The target was bacterial 3-dehydroquinate dehydratase.

Target sequence: MAKRTGAPRRKVLVINGPNLNLLGPREPQIYGKHTLDDIRVLLEQRFPDIHFDFFQSNHEGGIVDHVQAAMDGSYAGVVLNPGAYTHYSYAIRDAVAALPVPVIEVHLSNIFAREAFRSLSVIAPVCRGTIAGLGATGYILAVTALLKGESKGKRSR

Starting minibinder sequence: MKRKPKYILKYEDGTEVPLYSHPNDPNSLVTDLEDPDDSSIKGEDLFDESFDFEVDGEDVSFVKVED

All structures and outcomes described here were predicted by computation, and none was measured in an experiment.

The first candidate carried the replacement T31P in a binder loop. T31 had rested against the target's G133 and L134, with a hydrogen bond from its backbone to target N110. Predicted affinity increased, and this design became the baseline, the one on which further replacements were made. P31 still lay against G133 and L134 and found no new partner, so the contacts did not explain the gain. Proline restricts the backbone and may have held the loop in a shape suited to the target.

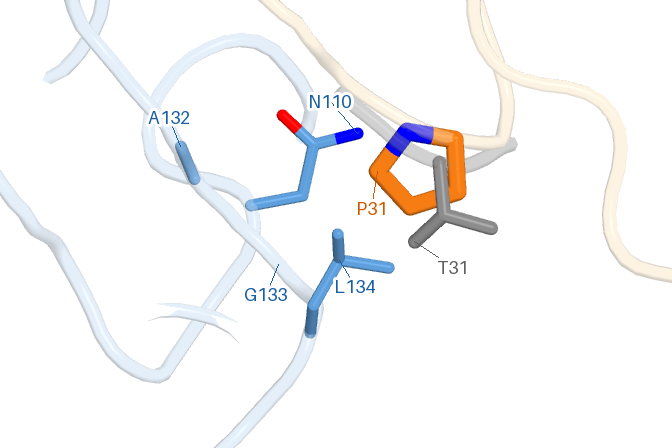
Replacement T31P, with the old side chain in gray, the new one in orange, and target residues N110, A132, G133 and L134 in blue. Dashes in these pictures mark polar contacts in a single prediction; a bond that most other predictions lack is treated as absent in the text.

D25R changed a binder loop aspartate that had been hydrogen-bonded to target T130. Computed binding stayed about level, and the baseline was kept. The arginine leaned against target A124 instead, perhaps trading one modest interaction for another of similar worth.

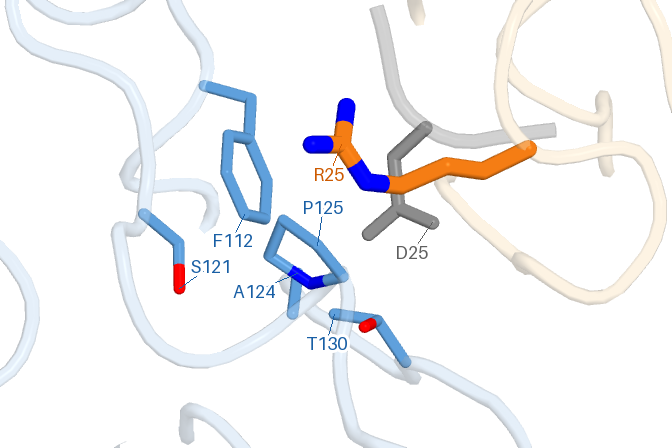
D25R beside target residues F112, S121, A124 and T130.

In the binder's third strand, V30Y enlarged a side chain that had touched target F112. Predicted affinity decreased, so V30 stayed. The tyrosine reached target N110 and A132 as well as F112, but binder D32 lost its backbone hydrogen bond to N110, and binder L46 lost contact with target G129. The larger ring probably made room for itself at the expense of the surrounding fit.

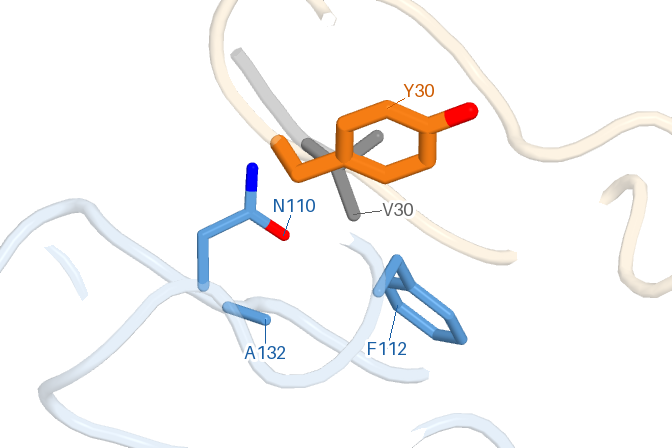
V30Y with target residues N110, F112 and A132.

The next candidate, L46D, put a charge in place of a binder loop leucine that had lain across target R128, G129 and I131. Computed binding went down, and the replacement was dropped. The aspartate only grazed R128, while binder F51 lost contact with target K148. Despite the nearby arginine, this patch seemed to favor nonpolar bulk over a short acidic side chain.

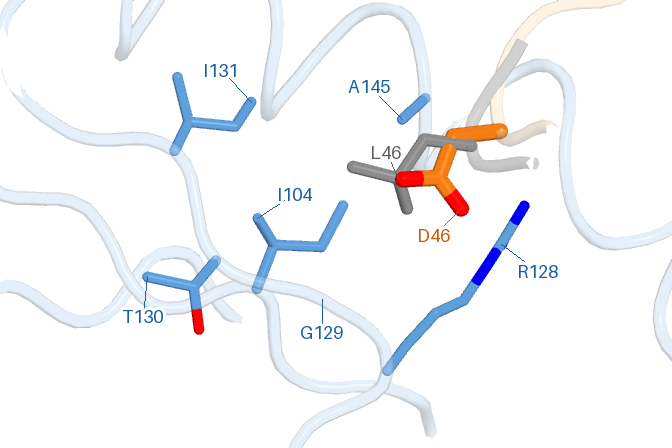
L46D near target residues R128, G129, I131 and A145.

D25Y returned to the binder aspartate that had bonded to target T130, this time with an aromatic ring. Predicted affinity increased, and Y25 joined P31 in the baseline. The tyrosine settled against target F112, S121 and A124 and formed a hydrogen bond to the backbone of S121. A broad ring with a polar tip likely suited this site because it could both cover surface and bond to the main chain, whereas arginine had reached only A124.

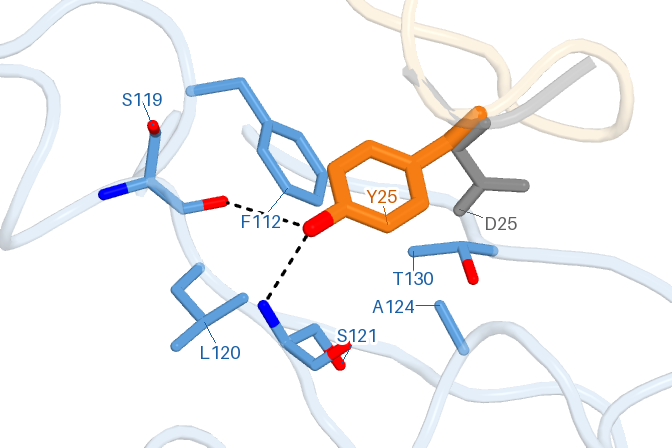
D25Y among target residues F112, S119, S121, A124 and T130.

With L46M, the binder leucine against target R128, G129 and I131 became a more flexible nonpolar residue. There was little change in predicted affinity, and leucine was retained. Methionine kept G129 and I131 and extended to target I104 and A145, but it left R128, and binder N27 lost a hydrogen bond to that residue's backbone. The gains and losses may have cancelled.

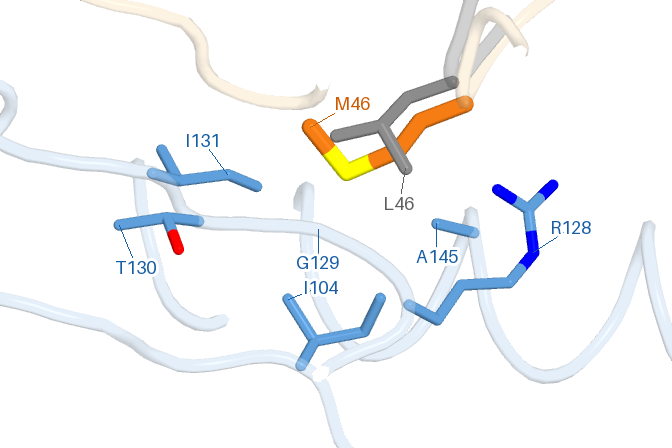
L46M with target residues I104, R128, G129, I131 and A145.

D48Y altered a binder loop residue that had formed a salt bridge with target K152 in the starting model but had no consistent partner in the baseline. Computed binding was essentially unchanged, and D48 remained. The tyrosine found no lasting contact either. Unlike position 25, this position apparently offered a ring no surface to settle on.

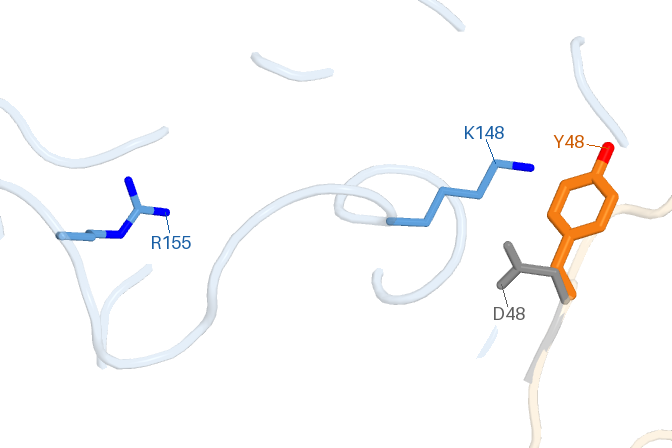
D48Y shown with target residues K148 and R155.

P31T restored the binder's original threonine, now alongside Y25. In the model of this baseline, P31 touched target G133 and L134, and its backbone was hydrogen-bonded to target N110. Predicted affinity decreased, so proline was kept. Threonine preserved the G133 and L134 contacts, but its backbone bonded to that of target A132 instead, and contacts shifted around binder L29, L46 and V55. The reversal supported the idea that proline helped by fixing the loop's shape.

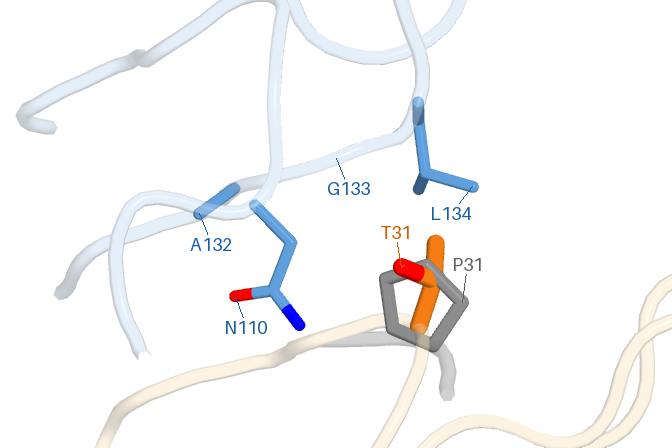
P31T beside target residues N110, A132, G133 and L134.

L46A trimmed the binder leucine covering target R128, G129 and I131 to a methyl group. Computed binding went down sharply, and the candidate was set aside. Alanine only brushed target A145 and K148, and a new contact between binder L29 and target I131 did not compensate. Since no charge had been introduced, the loss suggested that the bulk at position 46 mattered in itself.

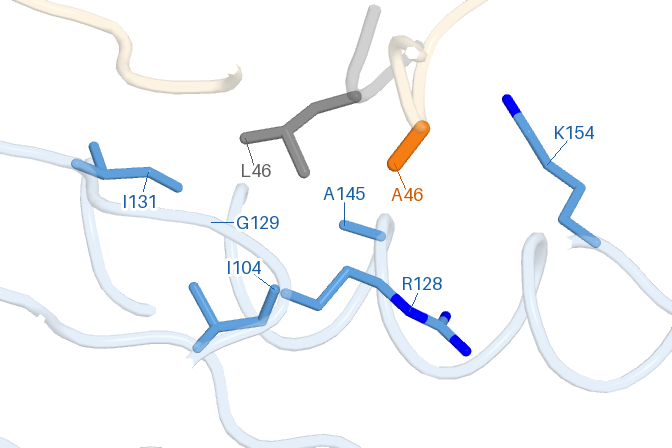
L46A with target residues R128, G129, I131 and A145.

In another candidate, L46Y offered the same target patch of R128, G129 and I131 an aromatic side chain in place of the binder's leucine. The result was a decrease in predicted affinity, leaving the baseline as it was. Tyrosine contacted target G129, I131 and A145 and formed a hydrogen bond to the backbone of target T130, so the contacts gave no obvious reason. Possibly the ring fitted awkwardly, or the new bond did not repay the cost of taking the hydroxyl out of water.

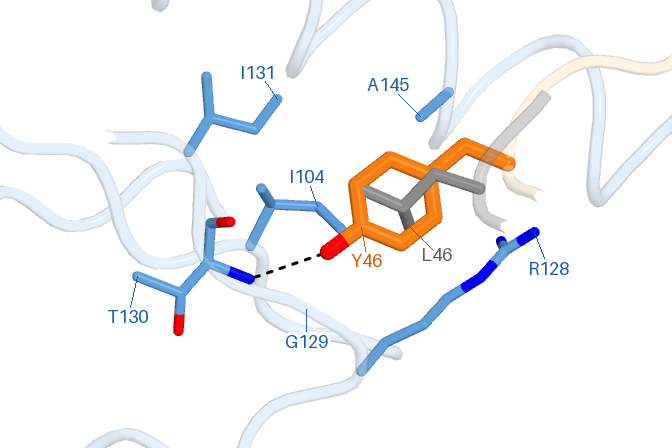
L46Y near target residues G129, T130, I131 and A145.

The binder replacements L19K, P31V and D52E came together. L19, in the second strand, had touched target L134; P31 had engaged target N110, G133 and L134; and D52, in the fourth strand, had only skimmed target R46. Predicted affinity decreased greatly, and none was carried forward. K19 still met L134 and bonded to the backbone of target A132, V31 kept N110 and G133 but left L134, and E52 remained marginal. Binder L46 also slipped away from target R128 and G129. A charge beside the nonpolar L134 and the loss of proline were both plausible causes, but their effects could not be separated.

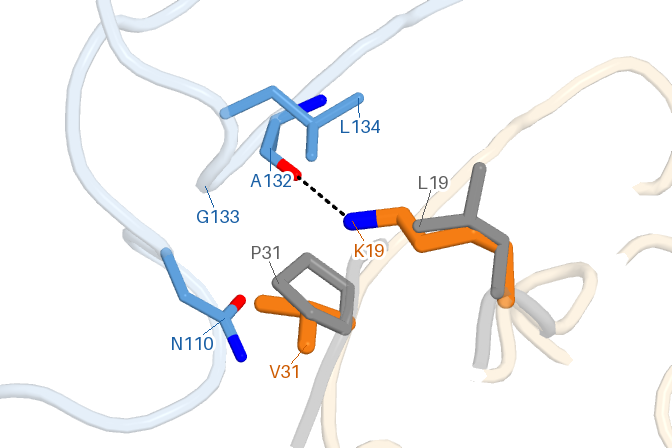
P31V and L19K with target residues N110, A132, G133 and L134.

Another combination joined P31F, F47Y and D48K, all in binder loops. P31 had sat by target N110, G133 and L134, F47 had rested on the target helix at L141, T144 and A145, and D48 had lacked a regular partner. Computed binding went down steeply, and the baseline stood. F31 and Y47 kept the old contacts and added hydrogen bonds to the target backbone at A132 and L141, respectively, while K48 stayed free. These contacts did not account for the drop. A looser loop or a buried hydroxyl might have contributed, though no single replacement could be blamed.

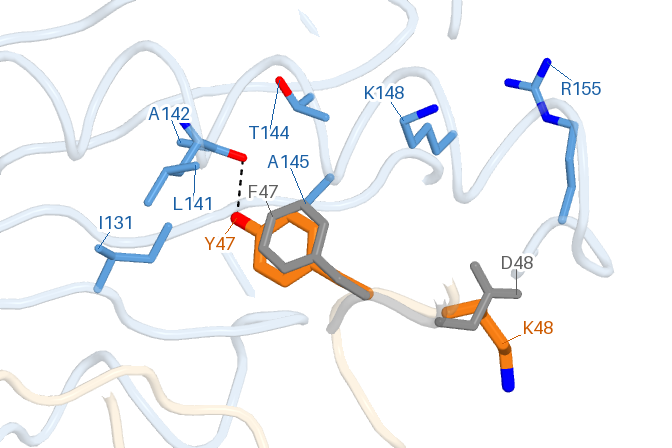
F47Y and D48K with target residues L141, T144, A145 and K148.

L19D, made alone, placed an acid where the binder's second strand had met target L134. A large decrease in predicted affinity followed, and L19 was retained. The binder could no longer be placed reliably on the target, so no new contacts could be read. Aspartate is a poor strand former and a poor partner for leucine, and either property could have been responsible.

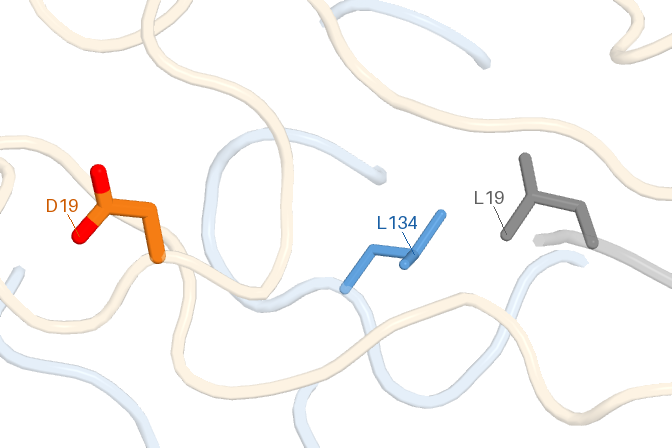
L19D, overlaid on the baseline's pose, with target residue L134.

P31Q exchanged the binder proline next to target N110, G133 and L134 for a long polar residue. Computed binding fell far below that of the baseline, which kept its proline. Glutamine maintained the backbone bond to N110 and the contact with L134, and it bonded to the backbone of G133, while binder V55 lost touch with target L42. As with threonine, hydrogen bonding seemed unable to substitute for proline's compact, rigid ring.

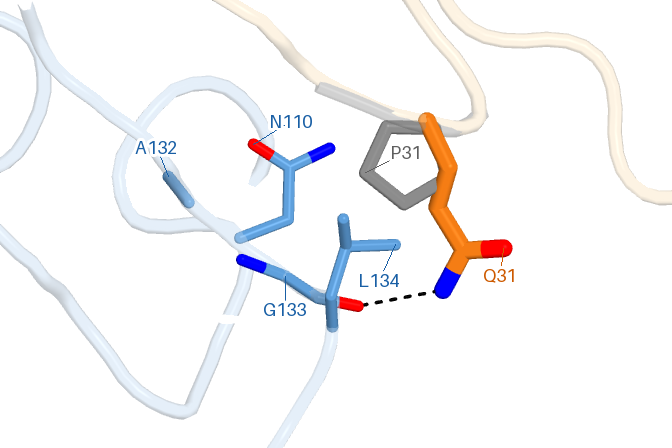
P31Q beside target residues N110, A132, G133 and L134.

S28N, E49W and F53W were tried as a group. In the binder, third-strand S28 had touched target T130, loop residue E49 had formed a salt bridge with target K148, and fourth-strand F53 had nestled among target R46, T137, I140 and L141. Predicted affinity decreased markedly, and all were discarded. The modelled arrangement was too uncertain to assign contacts. Crowding at position 28 or 53, or the removal of the salt bridge, could each have played a part.

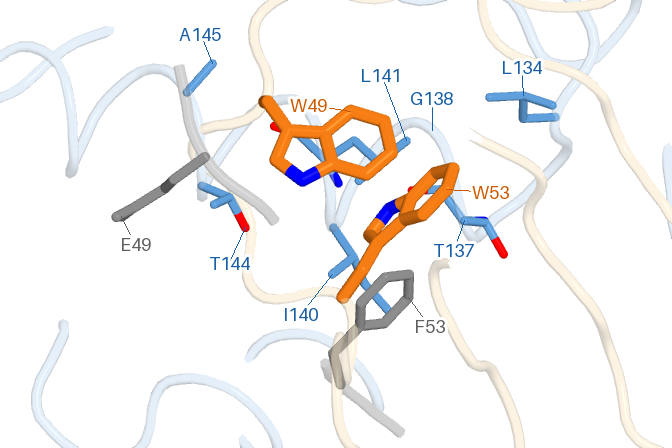
F53W and E49W, overlaid on the baseline's pose, with target residues T137, I140, L141 and T144.

A further candidate combined L46F with V60I and F62L in the binder's fifth strand. L46 had covered target R128, G129 and I131, V60 had made no persistent contact, and F62 had touched target L141. Computed binding went up, and all three entered the baseline. F46 lay against G129 and I131, I60 just reached target T137, and L62 kept the L141 contact, although binder N27 lost its bond to the backbone of R128. The nonpolar surfaces may have fitted together better overall. Phenylalanine also lacked tyrosine's hydroxyl, but it was never tried alone at position 46, so the gain belonged to the group.

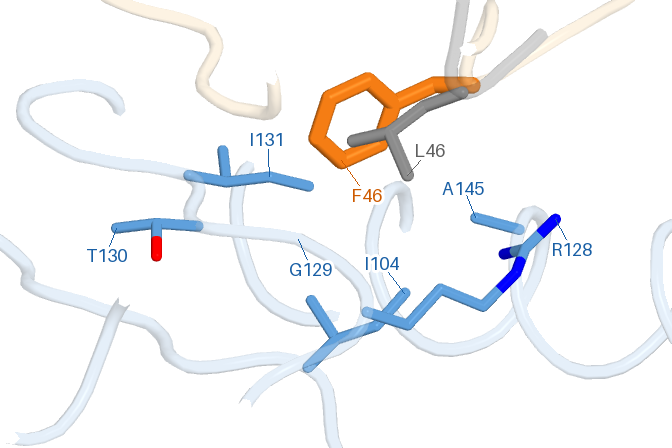
L46F with target residues R128, G129, I131 and A145.

That candidate was the best overall. It carried D25Y, T31P, L46F, V60I and F62L, its interface was modelled with confidence, and its predicted affinity was far above that of the starting design.

Final sequence: MKRKPKYILKYEDGTEVPLYSHPNYPNSLVPDLEDPDDSSIKGEDFFDESFDFEVDGEDISLVKVED

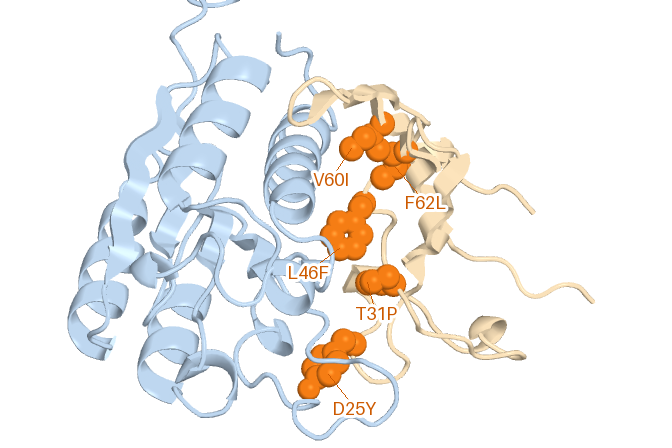
The whole final complex, with the target in pale blue, the binder in pale orange, and side chains that differ from the start as orange spheres.

The predictions favored a binder whose backbone at N27 and L29 paired with the target strand at T130 and A132, surrounded by largely nonpolar contacts. Binder L9 and L19 covered target L134, binder H22 and V30 met target F112, and binder F47, F51, F53 and L62 gathered around L141 on the target helix. Many of these positions were never varied alone, so their roles rested mainly on the modelled structures.

The clearest predicted preferences in the binder were for proline at 31 and for tyrosine at 25, where a ring could cover target F112 and A124 while bonding to the nearby backbone. Position 46 called for a sizeable nonpolar side chain: leucine, methionine or, together with I60 and L62, phenylalanine. The predictions argued against alanine, aspartate or tyrosine at 46, aspartate in place of L19, tyrosine in place of V30, and threonine or glutamine at 31. They favored preserving loop shape and a close nonpolar fit over adding hydrogen bonds or bulk at their expense.